The target is the methyltransferase N6AMT1 from Eumetazoa, possibly just one domain of it. Its binding site is an exposed strand edge flanked by hydrophobic side chains, a helix and an arginine-bearing loop.

Target sequence: MEPQDTTIRTPDFHHITAEDLDHVYEPSEDTFLLVDALEKDLQLIRATHPTVCLEVGSGSGVVVTALASALGPRCSYYATDINPRACRITFETGRINGVSINPINTDLTRGVRSMGVDVLIFNPPYVVTPSDEVARGDLEHTWAGGELGREVMDRLFPLVGELLSPKGLFYLVVVKENRPQEVEEVMARQGFSCCTVLARTTGPEKLSVLRFSRDT

Starting minibinder, 70 residues: MIRIFTIRKLEPGVVETISVIENMDDPDDVEIITGQFATEESARRFAERQIIADIENEPGDVEDEIEVEA

In silico complex, binder last:
Amino acid sequence: MEPQDTTIRTPDFHHITAEDLDHVYEPSEDTFLLVDALEKDLQLIRATHPTVCLEVGSGSGVVVTALASALGPRCSYYATDINPRACRITFETGRINGVSINPINTDLTRGVRSMGVDVLIFNPPYVVTPSDEVARGDLEHTWAGGELGREVMDRLFPLVGELLSPKGLFYLVVVKENRPQEVEEVMARQGFSCCTVLARTTGPEKLSVLRFSRDT
Amino acid sequence: MIRIFTIRKLEPGVVETISVIENMDDPDDVEIITGQFATEESARRFAERQIIADIENEPGDVEDEIEVEA
Repeated sequence: MEPQDTTIRTPDFHHITAEDLDHVYEPSEDTFLLVDALEKDLQLIRATHPTVCLEVGSGSGVVVTALASALGPRCSYYATDINPRACRITFETGRINGVSINPINTDLTRGVRSMGVDVLIFNPPYVVTPSDEVARGDLEHTWAGGELGREVMDRLFPLVGELLSPKGLFYLVVVKENRPQEVEEVMARQGFSCCTVLARTTGPEKLSVLRFSRDT
Repeated sequence: MIRIFTIRKLEPGVVETISVIENMDDPDDVEIITGQFATEESARRFAERQIIADIENEPGDVEDEIEVEA
């Protein structure tokens, strides 16, 4: 019997073309920070005995695929993305890495009812922009976060309680400009505790991965 | 509310769900959501979980169904 692996490998994403990258966010430092945060928490995640995992805004599908490779086939892995091209790319990222990801083309989690999600992941469009850039196009949807970089992620927060199982964990990428303490307060009013799993400065960005959970 | 899932095979190893959500009081109020799955089994399981959730949220007022294209 082999011991459980505590590492998460970055998936192969060589199938993503230059044309795809005109429409879908290229895996970048925030993507890899999120994978590293999931790796750091892997023993915690496994201890919850997860069966359903969901990434909102999966883009290239790298993060949810990395999680699927680490947790194995006893979980079901879902993704949502507003961009149908991102959904197709996410499906193929899973396939070339030997895992099955089930993408749903929708806005955030619209039309995806409570599934008892044990691991919920969101790398939102967090860049501070004028509000009119939030809905501008395929690629702008990947980074344009409007006022405080919060307009998209704020729409998800009231839905998290219904999406998560009682033991569920919610992982969120934020930058300093998003006011992470304020995000923590919003989620605390809904009964969630917050932990900063990892933080990293990459160029001008001060990135953090936050984990939210309920104390049961 | 009426939510209809159509499950169809697009190509080997690719199964699509099409979810049509209709408001019985306003036939022009229609929402369409698509999903992609490796197998019919996984597509059906997703659709069934959504129907169960709909029933739990609106007991006695759900006419959801699943259709499989030949």

None of these binders was made or assayed; all structures and outcomes are predictions.

At the start, binder Thr34 and Gln36 in strand 3 pair through their backbones with target Asn105 and Pro103. From the binder's helix 1, Phe46 rests against target Tyr78, Ile104, Val112 and Met115, while Gln50, Ala53 and Asp54 gather around target Arg113. Each candidate is built from the best design so far and compared with it.

Problem: What happens with M1Y at the binder's N-terminus and F46L in helix 1?

Solution: The candidate ranks far lower. Binder Leu46 keeps part of the hydrophobic patch but misses target Val112, and binder Gln36 stops packing against target Pro103. The new Tyr1 finds no lasting partner. Leucine may cover the patch less well than a flat ring, though the swaps are not separated.

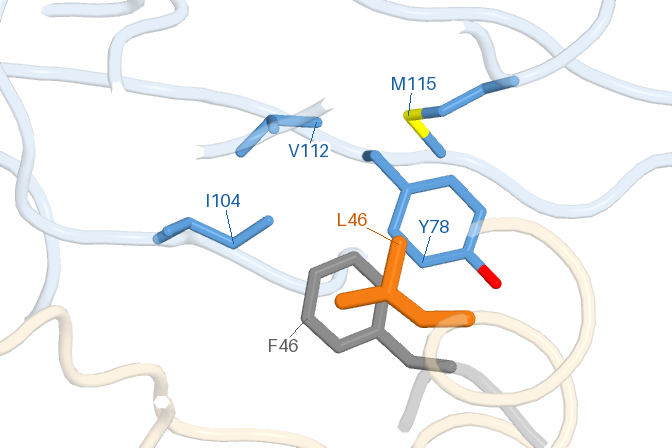
F46L beside target Tyr78, Ile104, Val112 and Met115, with the old side chain gray, the new one orange and target residues blue. Here and below, any dashes link polar atoms that lie close in one sampled model; a bond that most other predictions lack is treated as absent in the text.

Problem: How does the binder fare with T34A in strand 3 and A53T in helix 1?

Solution: It underperforms badly in silico. No reliable binding arrangement emerges, so the new contacts are unknown. Alanine could still form the backbone bond to target Asn105, but it favors strands less than threonine does, while threonine suits the helix beside target Arg113 less well. Either mismatch might contribute.

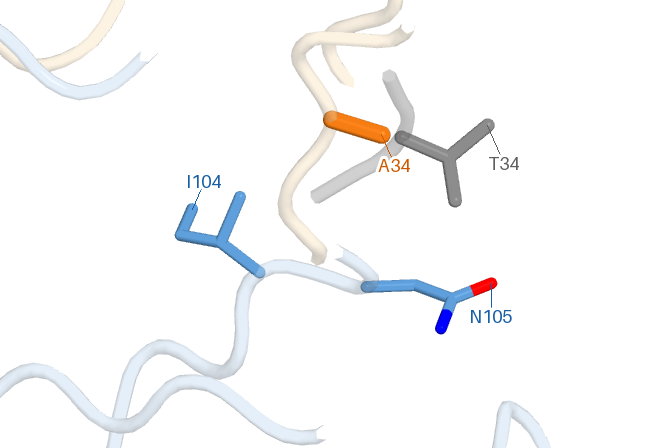
T34A overlaid on the earlier design's pose, near target Ile104 and Asn105.

Problem: What do the neighboring strand 3 swaps Q36E and F37Y do?

Solution: They are predicted to destabilize the complex greatly, leaving the binder's placement uncertain. Binder Gln36 originally lies against target Phe91 and Pro103, and binder Phe37 against target Asn102 and Ile104. Burying a new charge or hydroxyl on this largely nonpolar surface could be costly.

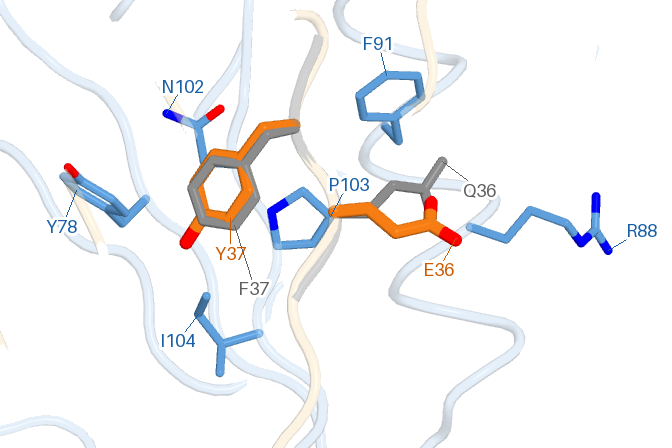
Q36E and F37Y overlaid on the earlier pose, with target Phe91, Asn102, Pro103 and Ile104.

Problem: Where does a candidate with D54L in helix 1 and E58M in the following loop rank?

Solution: About level with the start, which is retained. The salt bridge from binder Asp54 to target Arg113 disappears, and neither new side chain engages the target steadily. Other changes may compensate: binder Arg3 leaves the like charge of Arg113 and packs against target Gly111, while binder Arg49 meets target Met115.

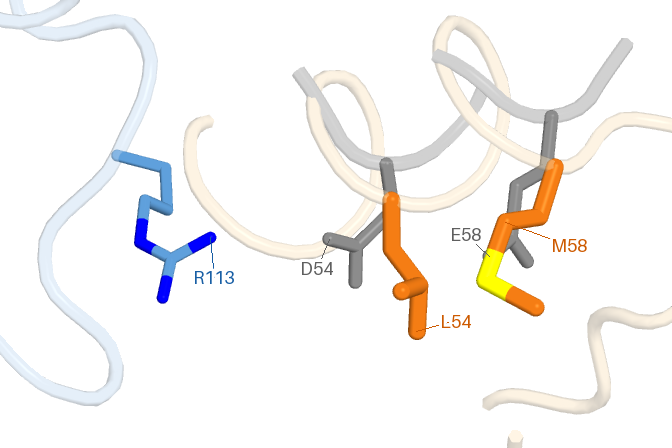
D54L and E58M near target Arg113.

Problem: What follows from V14T in strand 2 and Q50L in helix 1?

Solution: Predicted binding hardly changes, and the swaps are not kept. Binder Thr14 only grazes target Phe91, where valine sat snugly. Binder Leu50 gives up glutamine's hydrogen bond to the target Arg113 backbone, but keeps target Val112 and reaches Met115, apparently an even trade overall.

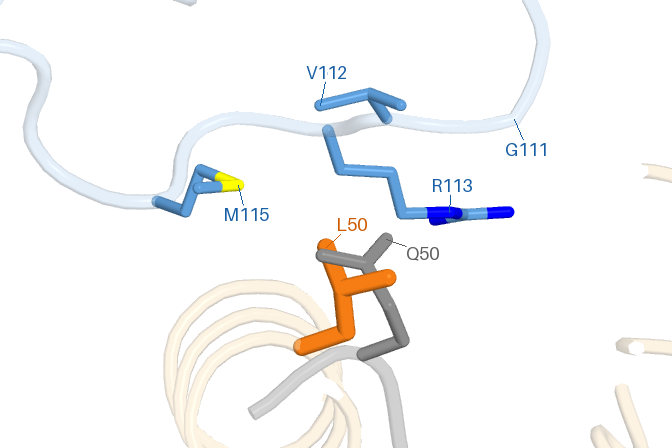
Q50L beside target Val112, Arg113 and Met115.

Problem: How do R49L and Q50Y, adjacent in helix 1, affect the design?

Solution: It is expected to be a much weaker binder and cannot be placed with confidence. Binder Arg49 only brushes the target beforehand, whereas Gln50 fits against target Val112 and Arg113. Tyrosine may be too bulky there, but no contacts are available to confirm this.

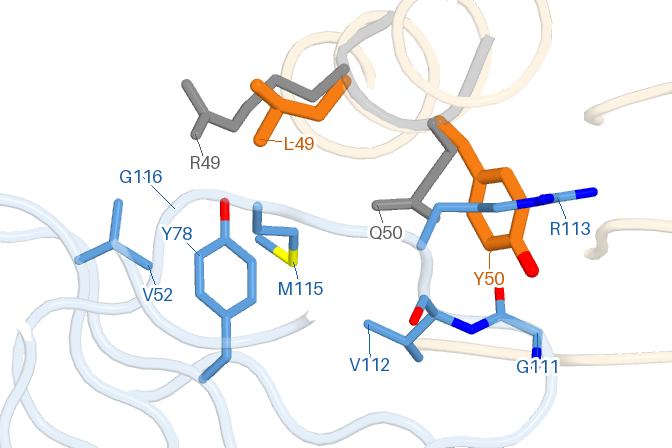
R49L and Q50Y superimposed on the earlier pose, with target Val52, Tyr78, Val112, Arg113 and Met115.

Problem: What is the effect of F46Y in helix 1 with E65S in strand 4?

Solution: The candidate outperforms the start in silico and becomes the best design so far, carrying both swaps forward. Binder Tyr46 keeps a ring against target Tyr78, Ile104 and Met115, though it loses Val112, so that contact appears dispensable. Binder position 65 has no steady contact before or after. Binder Glu58 gains a salt bridge to target Arg113, which may help, but the contacts do not show which swap is responsible.

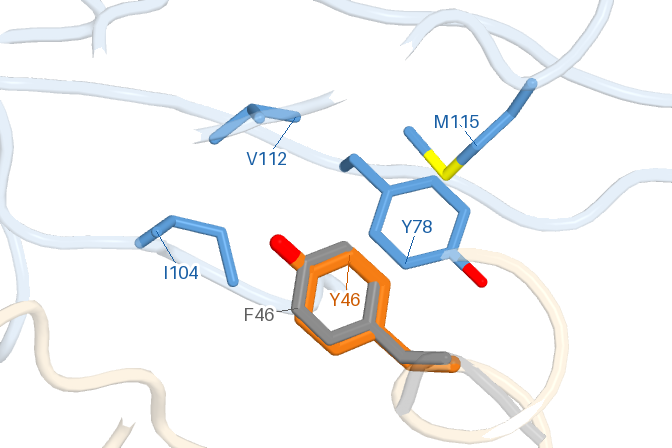
F46Y among target Tyr78, Ile104, Val112 and Met115.

Problem: What happens with Q36L in strand 3 and E58Y in the loop after helix 1?

Solution: The pair is predicted to stabilize the complex, and both swaps join the best design so far. Binder Leu36 preserves the backbone bond to target Pro103 and the packing against Phe91 and Pro103, and adds packing against target Arg88. Binder Tyr58 forfeits the salt bridge to target Arg113. A better nonpolar fit at position 36 plausibly outweighs that loss.

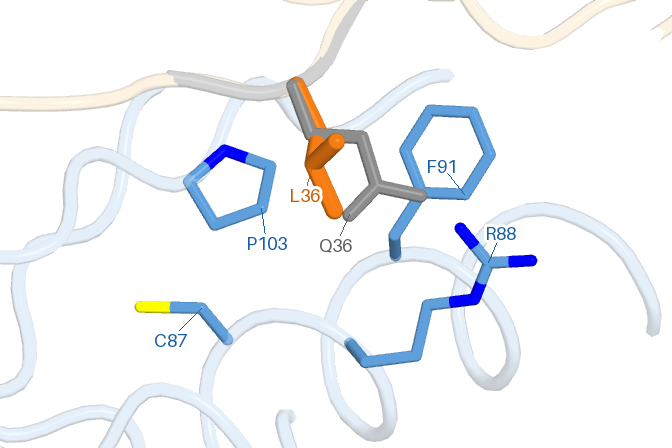
Q36L beside target Cys87, Arg88, Phe91 and Pro103.

Problem: How does the design respond to A38L after strand 3 and Y46I in helix 1?

Solution: It ranks much lower. Binder Leu38 gains contact with target Phe91, Arg95 and Ser100, but binder Ile46 and Phe37 both lose target Ile104. A hydrogen bond that binder Arg49 now makes to target Tyr78 also goes. Removing the ring may loosen the center of the interface.

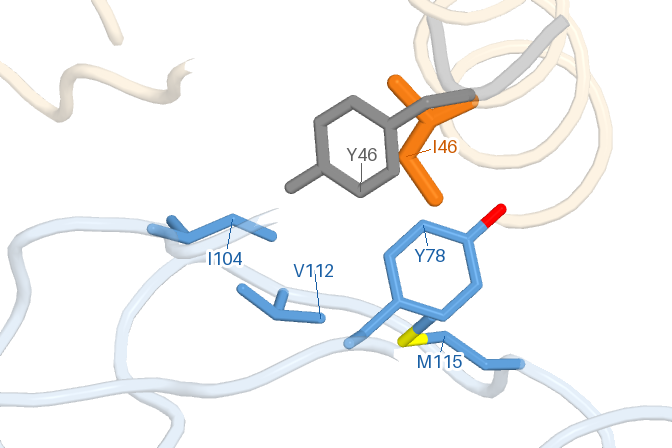
Y46I with target Tyr78, Ile104, Val112 and Met115.

Problem: What about A38S in that same loop, with N57R in helix 1?

Solution: The ranking is essentially unchanged, so neither is adopted. Binder Ser38 adds a hydrogen bond to target Ser100, which alanine only skimmed, while binder Arg57 brings a positive charge close to target Arg113. The two effects may cancel.

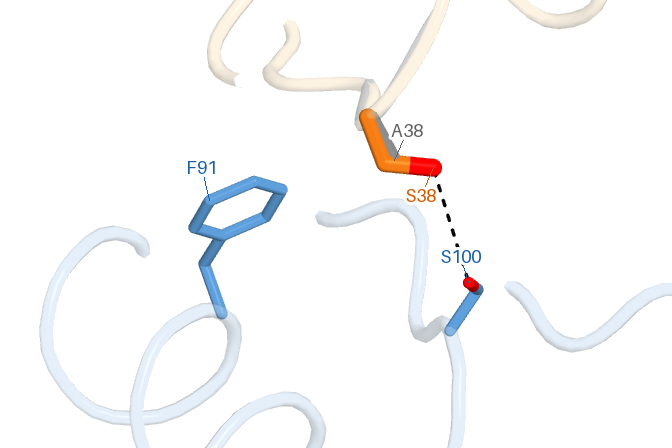
A38S near target Phe91 and Ser100.

Problem: What do I21N in strand 2 and L36K in strand 3 do?

Solution: They are predicted to destabilize the complex severely, and no dependable pose remains. Binder Ile21 has little contact with the target, so asparagine might instead disturb the binder's own fold. Lysine puts a charge where binder Leu36 meets target Phe91 and the positive Arg88, another plausible cost.

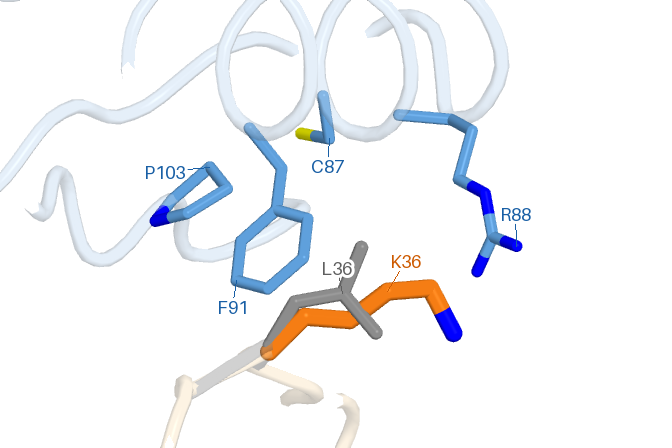
L36K overlaid on the earlier pose, beside target Arg88, Phe91 and Pro103.

Problem: How do the helix 1 swaps R49E and N57Y fare?

Solution: The candidate roughly ties in silico and is set aside. Binder Glu49 lacks arginine's hydrogen bond to target Tyr78, but binder Phe37 now leans on that ring, and binder Tyr57 lies against target Arg113. New packing seems to offset the missing bond.

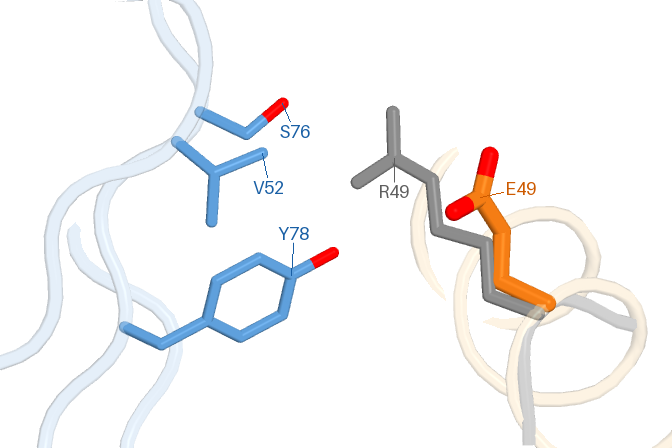
R49E near target Val52, Ser76 and Tyr78.

Problem: What results when Q50L is paired with E11K in strand 1?

Solution: A far weaker binder is expected, with no trustworthy placement. The swaps remove binder Glu11's salt bridge to target Arg88 and binder Gln50's hydrogen bond to target Arg113. Since Q50L was tolerated earlier, the charge reversal is the likelier cause, although the background and partner swap differ.

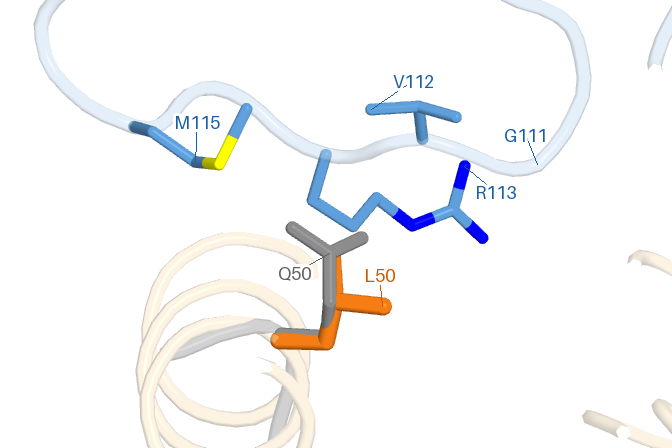
Q50L superimposed on the earlier pose, with target Val112, Arg113 and Met115.

Problem: Where do Y46L and D54Y, both in helix 1, leave the design?

Solution: Far lower in the ranking. Binder Leu46 touches the same target residues as tyrosine, yet binder Phe37 loses target Ile104, and binder Tyr54 cannot make the salt bridge to target Arg113. Losing that bridge was tolerated before, so suspicion falls mainly on the missing ring at position 46.

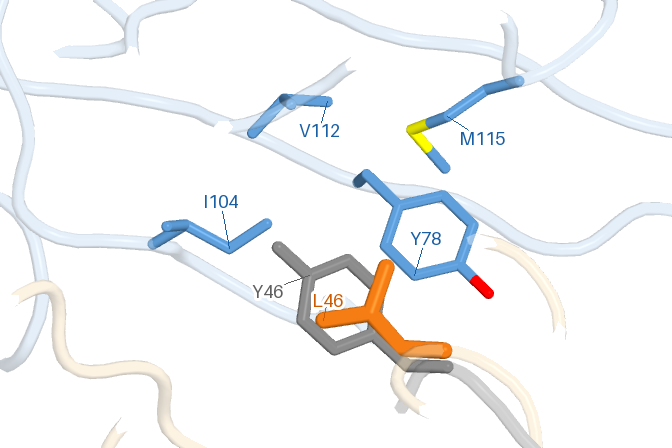
Y46L among target Tyr78, Ile104, Val112 and Met115.

Problem: What is the outcome of I33V and F37Y in strand 3?

Solution: The candidate underperforms in silico. Binder Val33 contacts target Thr106 instead of Gly111, and binder Tyr37 keeps target Asn102 but loses Ile104. Both candidates containing F37Y rank lower, suggesting that the hydroxyl fits poorly, though neither isolates it.

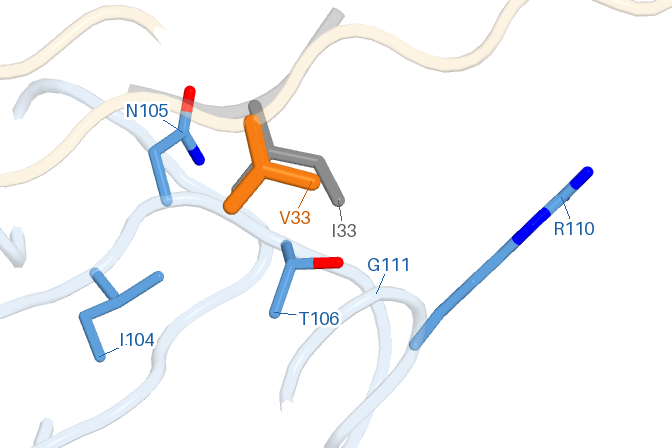
I33V near target Ile104, Asn105, Thr106, Arg110 and Gly111.

Problem: How does the binder do with L36V in strand 3 and R49F in helix 1?

Solution: It is expected to bind more weakly. Binder Val36 retains leucine's partners, while binder Phe49 loses the hydrogen bond to target Tyr78 and scarcely reaches the surface. That bond was expendable with R49E, so the shorter valine may fit less closely, but the contacts do not settle it.

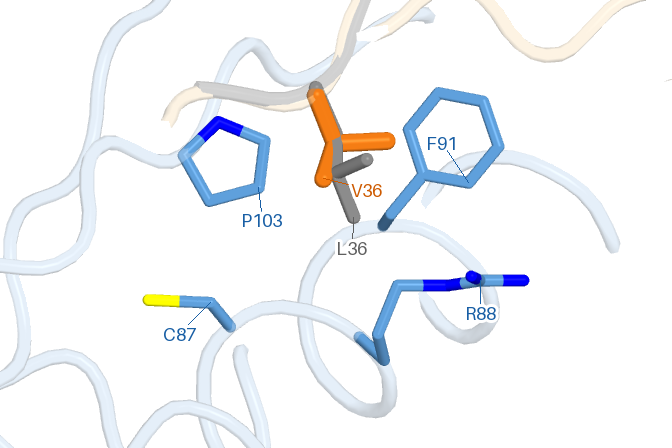
L36V beside target Cys87, Arg88, Phe91 and Pro103.

Problem: What comes of R3H in strand 1 and R49Y in helix 1?

Solution: Predicted stability stays about the same, and the swaps are dropped. Binder His3 loses the hydrogen bond to the target Gly111 backbone but relieves a like-charge approach to target Arg113. Binder Tyr49 trades the bond to target Tyr78 for packing against Met115, while binder Tyr46 leaves Met115 and bonds to the Gly111 backbone. Despite some other lost packing, the exchanges appear to balance.

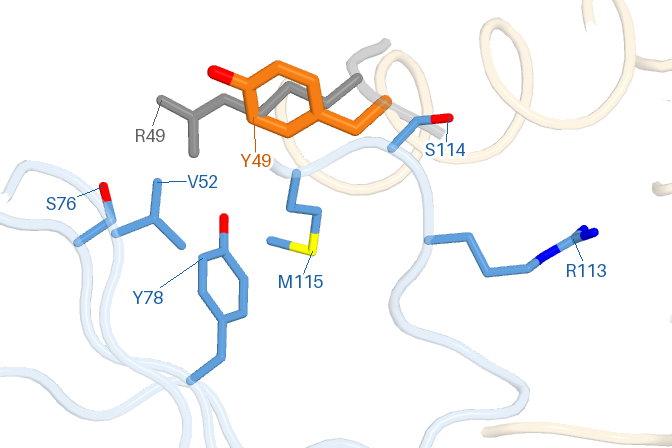
R49Y with target Tyr78, Arg113, Ser114 and Met115.

Problem: What happens with V14I in strand 2 and Q50R in helix 1?

Solution: The candidate ranks about equally, so the best design so far stands. Binder Ile14 still meets target Phe91. Binder Arg50 keeps the bond to the target Arg113 backbone and adds packing against Met115, perhaps offsetting losses that include the polar contacts of binder Arg49 and Asp54.

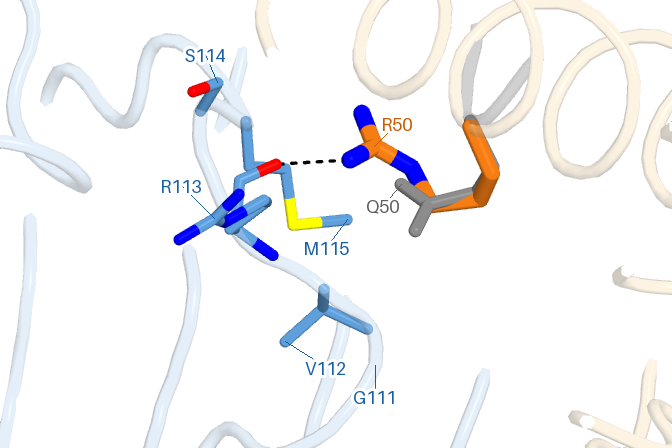
Q50R beside target Val112, Arg113, Ser114 and Met115.

The best design overall carries Q36L, F46Y, E58Y and E65S. It ranks far higher than the start, and its interface is predicted with confidence.

Final sequence: MIRIFTIRKLEPGVVETISVIENMDDPDDVEIITGLFATEESARRYAERQIIADIENYPGDVEDSIEVEA

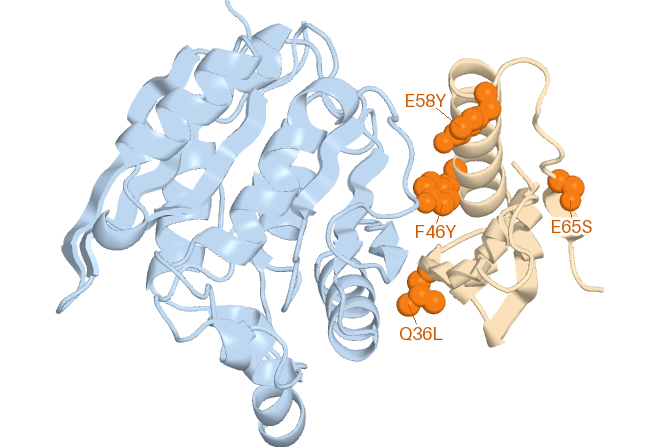
The whole final complex, with the target pale blue, the binder pale orange and side chains that differ from the start as orange spheres.

The predictions favor a binder that pairs strand 3 with the target's strand edge, through backbone bonds from positions 34 and 36 to target Asn105 and Pro103. Nonpolar side chains flank this pairing: binder Leu36 against target Arg88, Phe91 and Pro103, and binder Phe37 against target Asn102 and Ile104. At binder position 46 they favor an aromatic ring, tyrosine in the best design, over target Tyr78, Ile104 and Met115.

Around this core, binder Glu11, Glu31 and Asp54 complement target Arg88, Arg110 and Arg113, although the last bridge can be traded away. Binder positions 3, 14, 49, 50 and 57 accept some alternatives without a predicted gain.

Because the swaps come in pairs, individual preferences remain inferences. With that caution, the predictions argue against leucine or isoleucine at binder position 46, a charge at 36, tyrosine at 37 or 50, lysine at 11, and swaps that suit the pairing strand or the helix poorly.